# Designing a nanobody against a DUF2314 protein

The target is a DUF2314 domain-containing protein from the Bacillus cereus group: MYTLVDGLMQNKLHPETFEIPTKEELSSLRNGKIVKLGFEEEGKLTERMWVSIVEVGSDRSEFKGVLDNIPAQLDTVKYQDVIEFEAKNILAIFED

The starting nanobody, numbered sequentially along its chain: EVQLVESGGGLVQAGGSLRLSCVASGISVETYFLAWYRQPPGNERDWVATIFRRYINYADSVKGRFTVSRDNAKNTLYLQMNSLEPEDTATYYCWDGRNDIWGQGTLVTVSS

Predicted complex (target, then binder):
């Protein structure tokens, strides 16, 4: 089973080297926006991959997105899987 | 420039069917986040359906009656509406969620 990196926790532990989006940046998220999540699987390197938001929960605490990268090593998550995540899991927002 | 142009609306009796089209330019219907919304007269826009790659989802009120699809060669998104009810009366819009671009809308009127 894969897990998602807790970016908020990593930022607290490594504030100078592990950057995450600000609260203001997160407040602008909506369906169709693209975010980066960190995917972890036991015994494998973390894969940071892009996810397109398809659903924003009513209080903006929960999200659903579609994985838009092909994992290199992970085998418990696949291209186009629906990923459920929280704001704390968002490592970056794609800027066009 | 991104443009979305809806068509296929009209007057139909309850129980009937219509197929709406949304022709896109400036984006690809194959790879972009697209959705159908509708705005009943005097009301807010309501979400109808979403399509992104293989992900497809519908509002509860239309599940089993409406089907979204696309034709990549024509760069066109479709909404097949079956078993129409008077409550489906609305202006229907397609939406590019990445760029926040709306079409002009196409009016669907369902008479009882």
């Amino acid at each position: 089973m894969y897990t998602l990196v807790d970016g908020l926790m990593q930022n607290k532990l490594h504030p100078e080297t592990f950057e995450i989006p600000t609260k203001e940046e997160l407040s602008s998220l909506r369906n169709g926006k693209i975010v980066k999540l960190g995917f972890e699987e036991e015994g494998k390197l973390t894969e940071r991959m892009w996810v397109s938001i398809v659903e924003v929960g009513s209080d903006r605490s929960e999200f659903k997105g579609v994985l838009d990268n092909i994992p290199a090593q992970l085998d418990t998550v696949k291209y186009q899987d629906v990923i459920e995540f929280e704001a704390k899991n968002i490592l970056a927002i794609f800027e066009d | 420039e991104v443009q979305l142009v809806e068509s296929g609306g009209g007057l139909v009796q309850a129980g009937g069917s219509l197929r709406l089209s949304c022709v896109a330019s400036g984006i690809s219907v194959e790879t972009y986040f697209l959705a159908w919304y509708r705005q009943p007269p005097g009301n807010e826009r309501d979400w109808v359906a979403t399509i992104f790659r293989r992900y497809i989802n519908y509002a509860d009120s239309v599940k089993g009656r409406f089907t979204v699809s696309r034709d990549n060669a024509k760069n066109t998104l479709y909404l097949q509406m079956n078993s129409l009810e008077p409550e489906d009366t609305a202006t229907y819009y397609c939406w590019d969620g990445r760029n926040d671009i709306w079409g002009q809308g196409t009016l669907v009127t369902v008479s009882s």

All structures and binding outcomes here are computed predictions, and none comes from an experiment.

1. What do F33M, F52Y and R54S do together? The binder's F33, in CDR1, rests on target N31, G32 and V54. In CDR2, F52 lies against target S52 and V66, and R54 hydrogen-bonds to target Q80. The variant is predicted to bind much more tightly and becomes the current lead. Y52 hydrogen-bonds to target S52 and D68, M33 adds contact with target S52, and S54 still bonds to Q80. The new hydroxyl, placed beside polar partners, may explain a gain that comes despite binder R53 losing its salt bridge to D68.

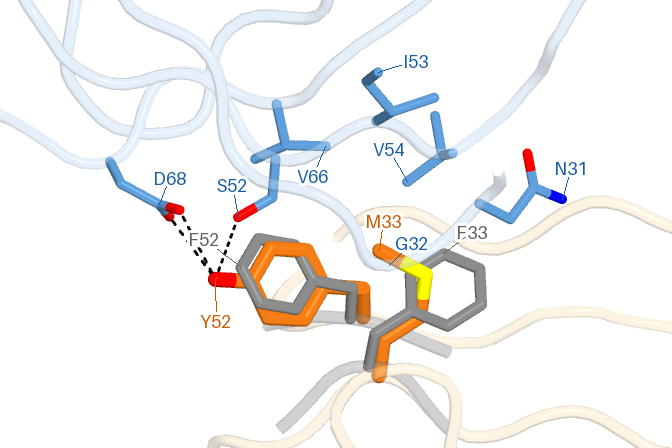
F33M and F52Y near target N31, S52, V54 and D68, with old side chains gray, new ones orange and target residues blue. Throughout, dashed lines are the polar contacts of just the one model drawn; some don't hold up in repeat predictions, and the text doesn't count them.

2. How about Y52F, R53K and Y55N, all in CDR2? Y52 bonds to target S52 and D68, R53 leans on target Q80, and Y55 covers target V54, V66 and V82. The modelled interface deteriorates sharply, leaving no reliable binding pose. Losing both a bonding hydroxyl and the ring over those hydrophobic valines is a plausible cause.

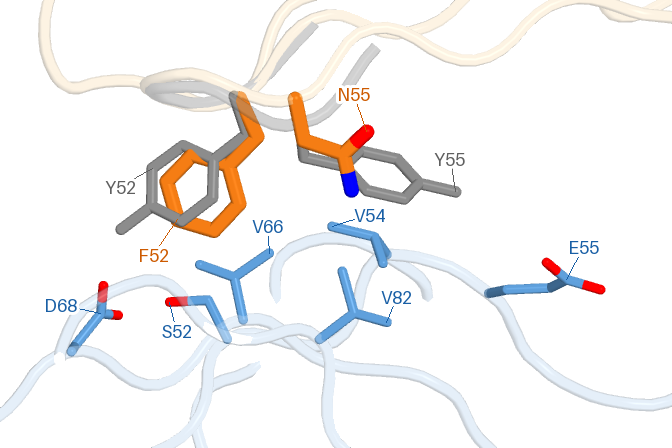
Y52F and Y55N overlaid on the earlier pose, near target S52, V66, D68 and V82.

3. What follows from R53Q, N57H and R98D? R53 contacts target Q80, N57 grazes target E55, and R98, in CDR3, brushes target R30, G32 and I34. Predicted binding is much weaker, and the nanobody cannot be placed with confidence. Those light contacts explain little, but trading two positive charges for a neutral and a negative one may be unfavorable near target D68.

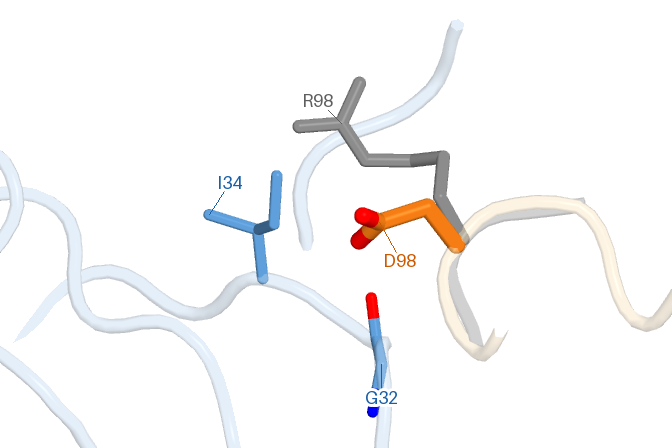
R98D overlaid on the earlier pose, beside target G32 and I34.

4. Does the site take to R53K, S54E and Y55K? The first two positions contact target Q80, while Y55 sits on the target's three valines. This variant is predicted to bind far more weakly, with no dependable pose. Lysine's charged tip is probably a poor substitute for a ring on that nonpolar patch, though E54 may contribute too.

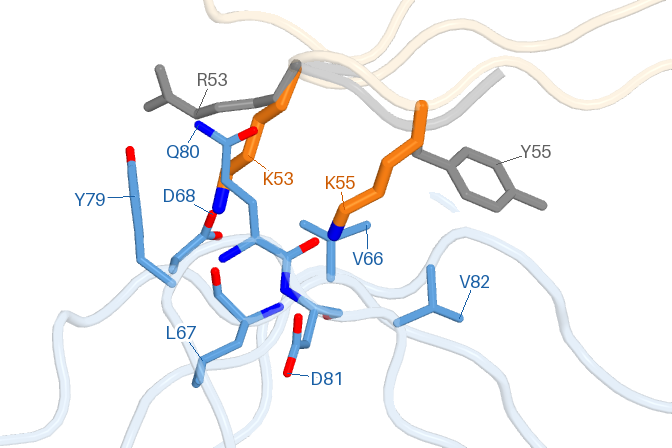
Y55K and R53K overlaid on the earlier pose, near target V66, D68, Q80 and V82.

5. What happens with R53L, W95N and D100Y? R53 touches target Q80, and in CDR3, W95 rests on target N31 and D100 on target R30. The modelled interface deteriorates. L53 and Y100 keep the same partners, and binder R98 gains bonds to target S52 and D68, but N95 has no lasting contact. Asparagine may simply be too small to replace the tryptophan.

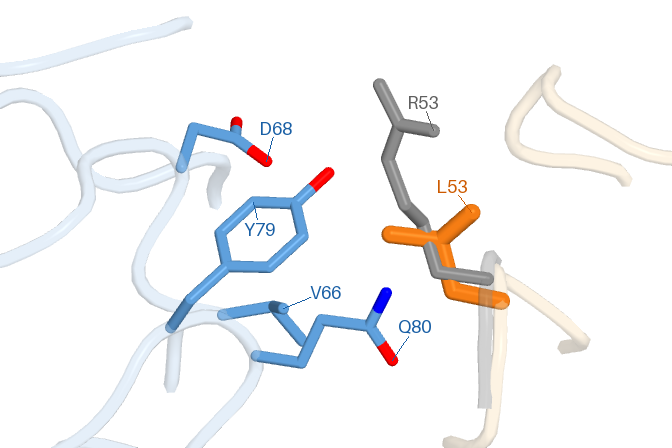
R53L beside target D68, Y79 and Q80.

6. How does the pair S54N and Y55T fare? S54 hydrogen-bonds to target Q80, and Y55 spans the target's valine patch. The prediction is much weaker binding, without a settled pose. Asparagine could in principle still form a hydrogen bond, so the likelier problem is that threonine covers far less surface than tyrosine.

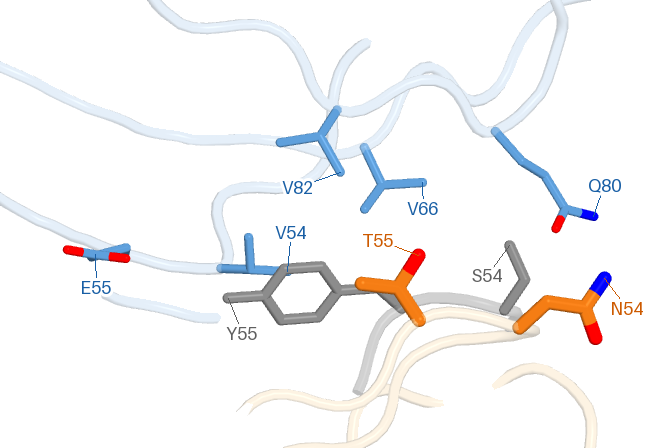
Y55T and S54N overlaid on the earlier pose, near target V54, V66, Q80 and V82.

7. What about Y52F, R53E and Y55F? Y52 bonds to target S52 and D68, R53 meets target Q80, and Y55 lies on the valines. The modelled interface deteriorates badly, and no trustworthy pose emerges. Both rings survive, so the cost may lie in the missing hydroxyls or in bringing glutamate near the like-charged target D68.

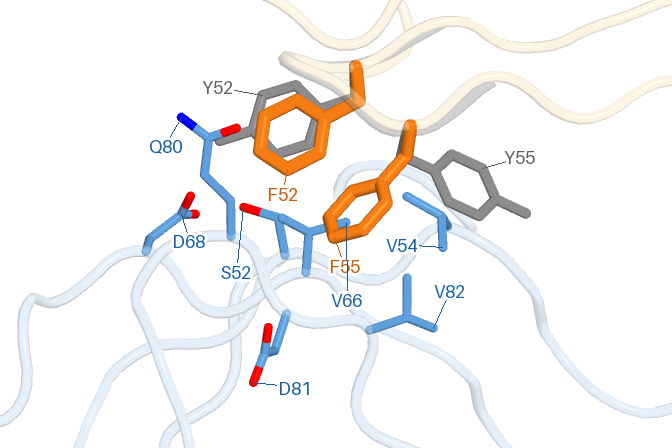
Y52F and Y55F overlaid on the earlier pose, near target S52, V66, D68 and V82.

8. Where do R53K and N99R take the design? R53 lies against target Q80, while N99, in CDR3, has no regular partner. The variant is predicted to bind more tightly, and both mutations pass into the current lead. K53 keeps the Q80 contact and adds a salt bridge to target D68 and a hydrogen bond to target Y79, whereas R99 only skims target R30. That points to lysine as the likelier contributor, and suggests that the accompanying mutations drove the losses in variants 2 and 4.

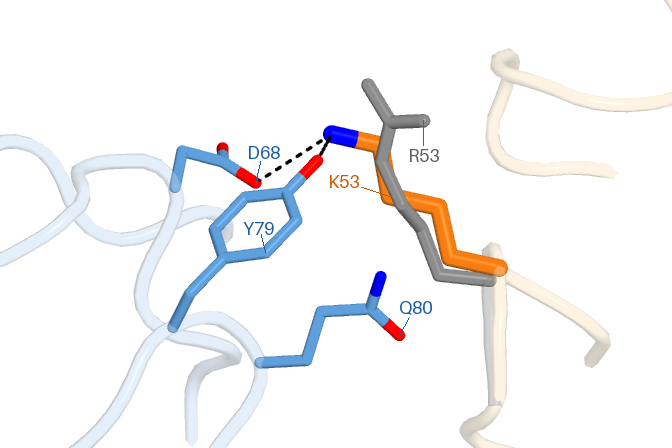
R53K with target D68, Y79 and Q80.

9. What comes of Y52R, Y55V and G97A? Y52 bonds to target S52 and D68, Y55 covers the valines, and the backbone of G97, in CDR3, bonds to target R30. Binding is predicted to be far weaker, with the pose left uncertain. Valine is hydrophobic but small, and removing both rings probably strips away much of CDR2's packing.

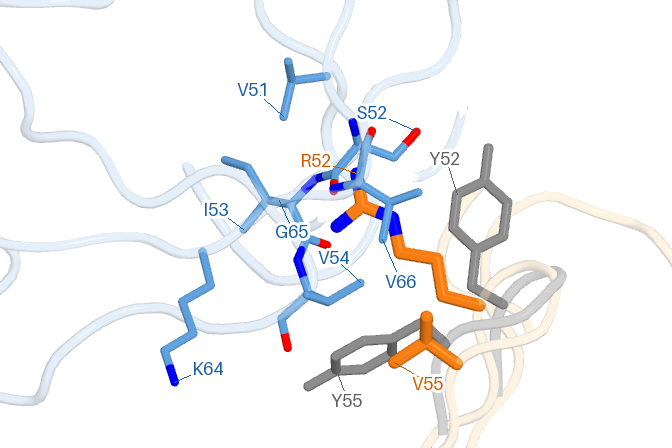
Y52R and Y55V overlaid on the earlier pose, near target S52, V54 and V66.

10. How do Y32N, M33F and S54R play out? Y32, in CDR1, makes no consistent contact, M33 touches target G32, S52 and V54, and S54 bonds to target Q80. The modelled interface improves, making this the current lead. Positions 33 and 54 are back to their starting residues, which suggests that F52Y drove the gain in variant 1. F33 fits against target N31, G32, I53 and V54, while R54 lies along Q80 and bonds to the backbone of target Y79. Binder R98 gains bonds to target G32 and S52, K53 loses its salt bridge, and N32 has no steady partner. Broader contact from the larger side chains at 33 and 54 may account for the gain.

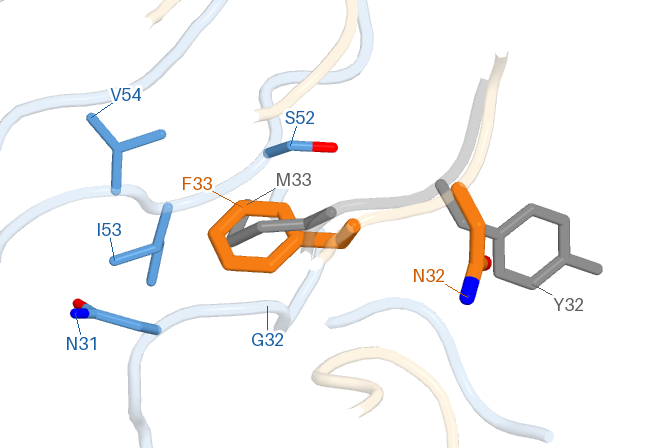
M33F and Y32N near target N31, G32, I53 and V54.

11. What is the effect of Y55W and D100L? Y55 sits on target V54, V66 and V82, and D100 against target R30. The variant is predicted to bind much more weakly. Both replacements keep those partners, and binder K53 regains its salt bridge while F33 slips off target I53. These contacts do not explain so large a drop, though removing a negative charge beside R30 could matter.

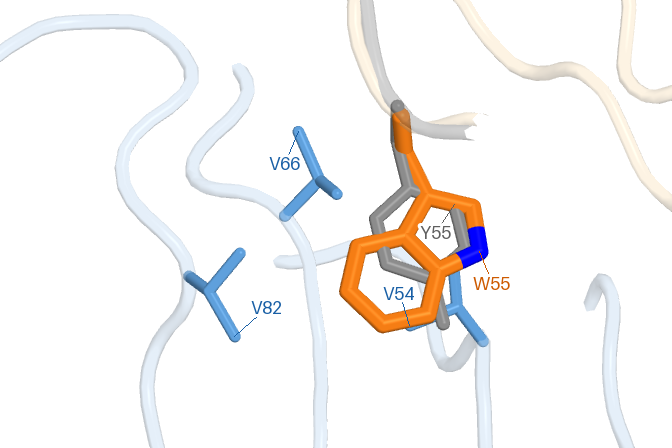
Y55W with target V54, V66 and V82.

12. How does the interface respond to K53S, W95Y and G97N? K53 bonds to target Y79, W95 rests on target R30 and N31, and G97's backbone bonds to R30. The modelled interface deteriorates markedly. S53 bonds to target Q80 and Y95 to R30, but N97 loses the backbone bond. Despite new polar contacts elsewhere, binder R54 loosens its hold on Q80 and Y55 leaves target V66. The extra bonds apparently cannot make up for the disturbed fit.

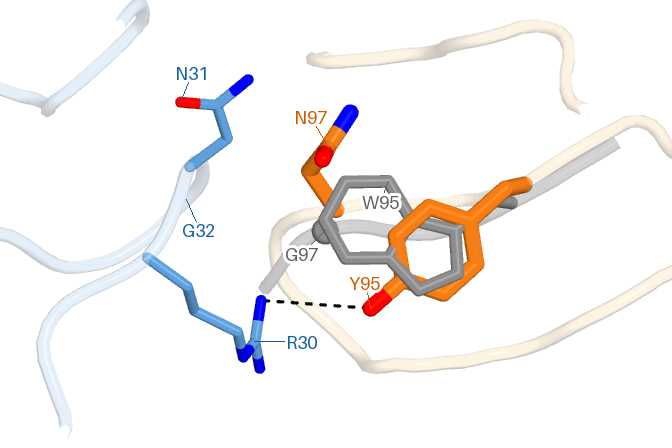
G97N and W95Y beside target R30, N31 and G32.

13. What do Y52R and Y55F bring? Y52 touches target S52 and V66 and bonds to D68, while Y55 lies over the valines. Much weaker binding is predicted, and no convincing pose is found. Arginine could pair with D68 in principle, but it may not reproduce the ring's fit. A cost from Y55F cannot be ruled out.

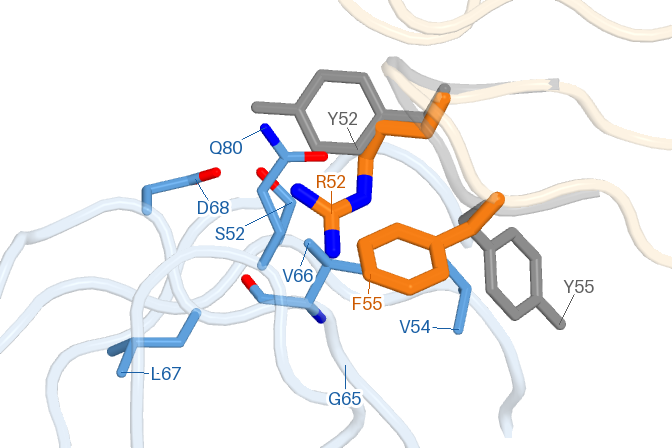
Y52R and Y55F overlaid on the earlier pose, near target S52, V54, V66 and D68.

14. What happens to CDR3 with G97A, R98K and D100N? G97 and D100 contact target R30, while R98 touches target I34 and bonds to target S52 and the G32 backbone. The modelled interface deteriorates a great deal. A97 keeps its backbone bond, but K98 trades arginine's contacts for a salt bridge with the target's D96, and N100 hardly reaches R30. Lysine probably cannot bridge several partners as arginine's branched tip does, and losing the charge at 100 may add to the cost.

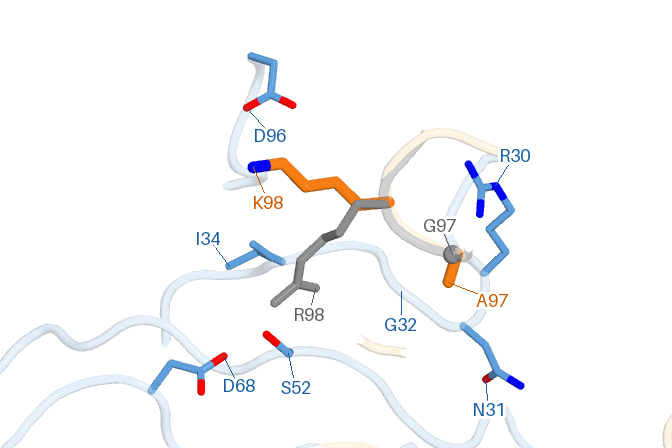
R98K and G97A near target R30, G32, I34, S52 and D96.

15. What if hydroxyls are shuffled by F33Y, Y52F and Y55F? F33 rests on target N31, G32, I53 and V54, Y52 bonds to target D68, and Y55 covers the valines. Predicted binding weakens greatly, and the pose becomes unreliable. F52 cannot make the D68 bond, and a hydroxyl at 33 may crowd its site, but the effects cannot be separated.

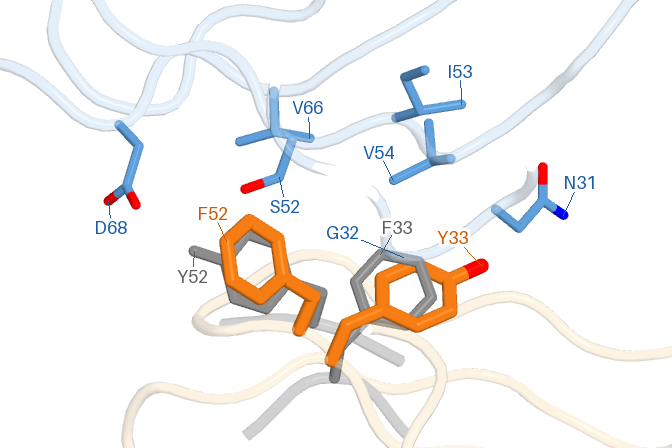
F33Y and Y52F overlaid on the earlier pose, near target N31, S52, V54 and D68.

16. How do Y52W and G97K fare? Y52 lies against target S52, V66 and D68, and G97's backbone bonds to target R30. The variant is predicted to bind far more weakly, again without a credible pose. Tryptophan is bulkier and lacks the hydroxyl, while lysine brings size and positive charge next to R30. Either could upset the fit.

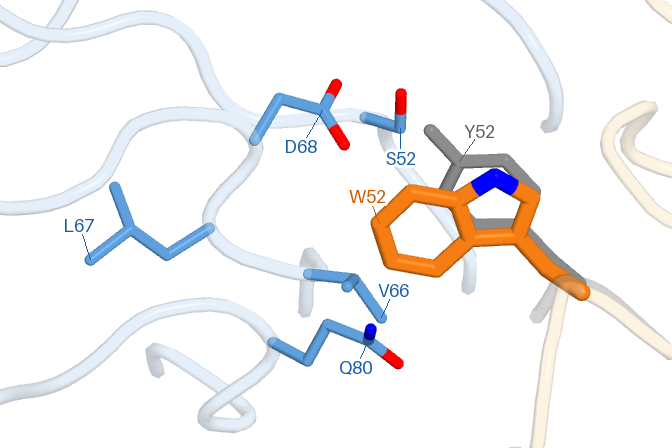
Y52W overlaid on the earlier pose, near target S52, V66 and D68.

The best design overall is variant 10, predicted to bind much more tightly than the starting nanobody. It carries Y32N, F52Y, R53K and N99R: EVQLVESGGGLVQAGGSLRLSCVASGISVETNFLAWYRQPPGNERDWVATIYKRYINYADSVKGRFTVSRDNAKNTLYLQMNSLEPEDTATYYCWDGRRDIWGQGTLVTVSS

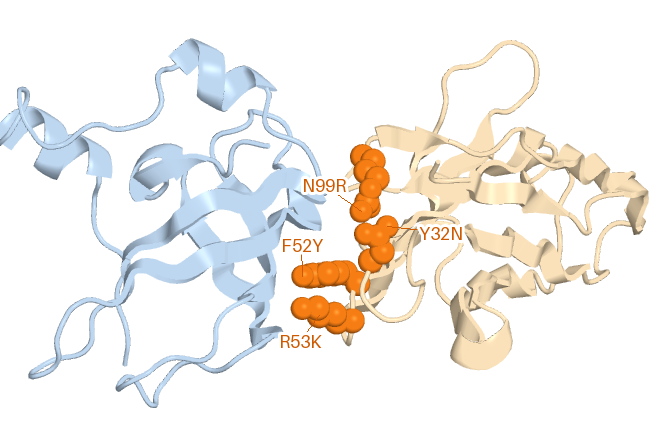
The final complex, with the target pale blue, the binder pale orange and side chains that differ from the start as orange spheres.

So what does this target want? On its strands, the predictions favor three aromatic binder residues: F33 against target I53 and V54 and the neighboring N31 and G32, Y52 on target V66 with its hydroxyl bonded to D68, and Y55 across target V54, V66 and V82. Beside these, they favor long, positively charged side chains, with K53 and R54 engaging target Y79 and Q80, and R98 linking target G32, I34 and S52. Around target R30, they favor a large ring at binder position 95, glycine at 97 and aspartate at 100.

The predictions argue against replacing either CDR2 tyrosine, even with another aromatic residue, and against acidic residues at binder positions 53, 54 or 98. They also disfavor shrinking W95, enlarging G97 or removing the charge at 100. Every variant combines mutations, so these preferences are inferred from patterns and not from isolated tests.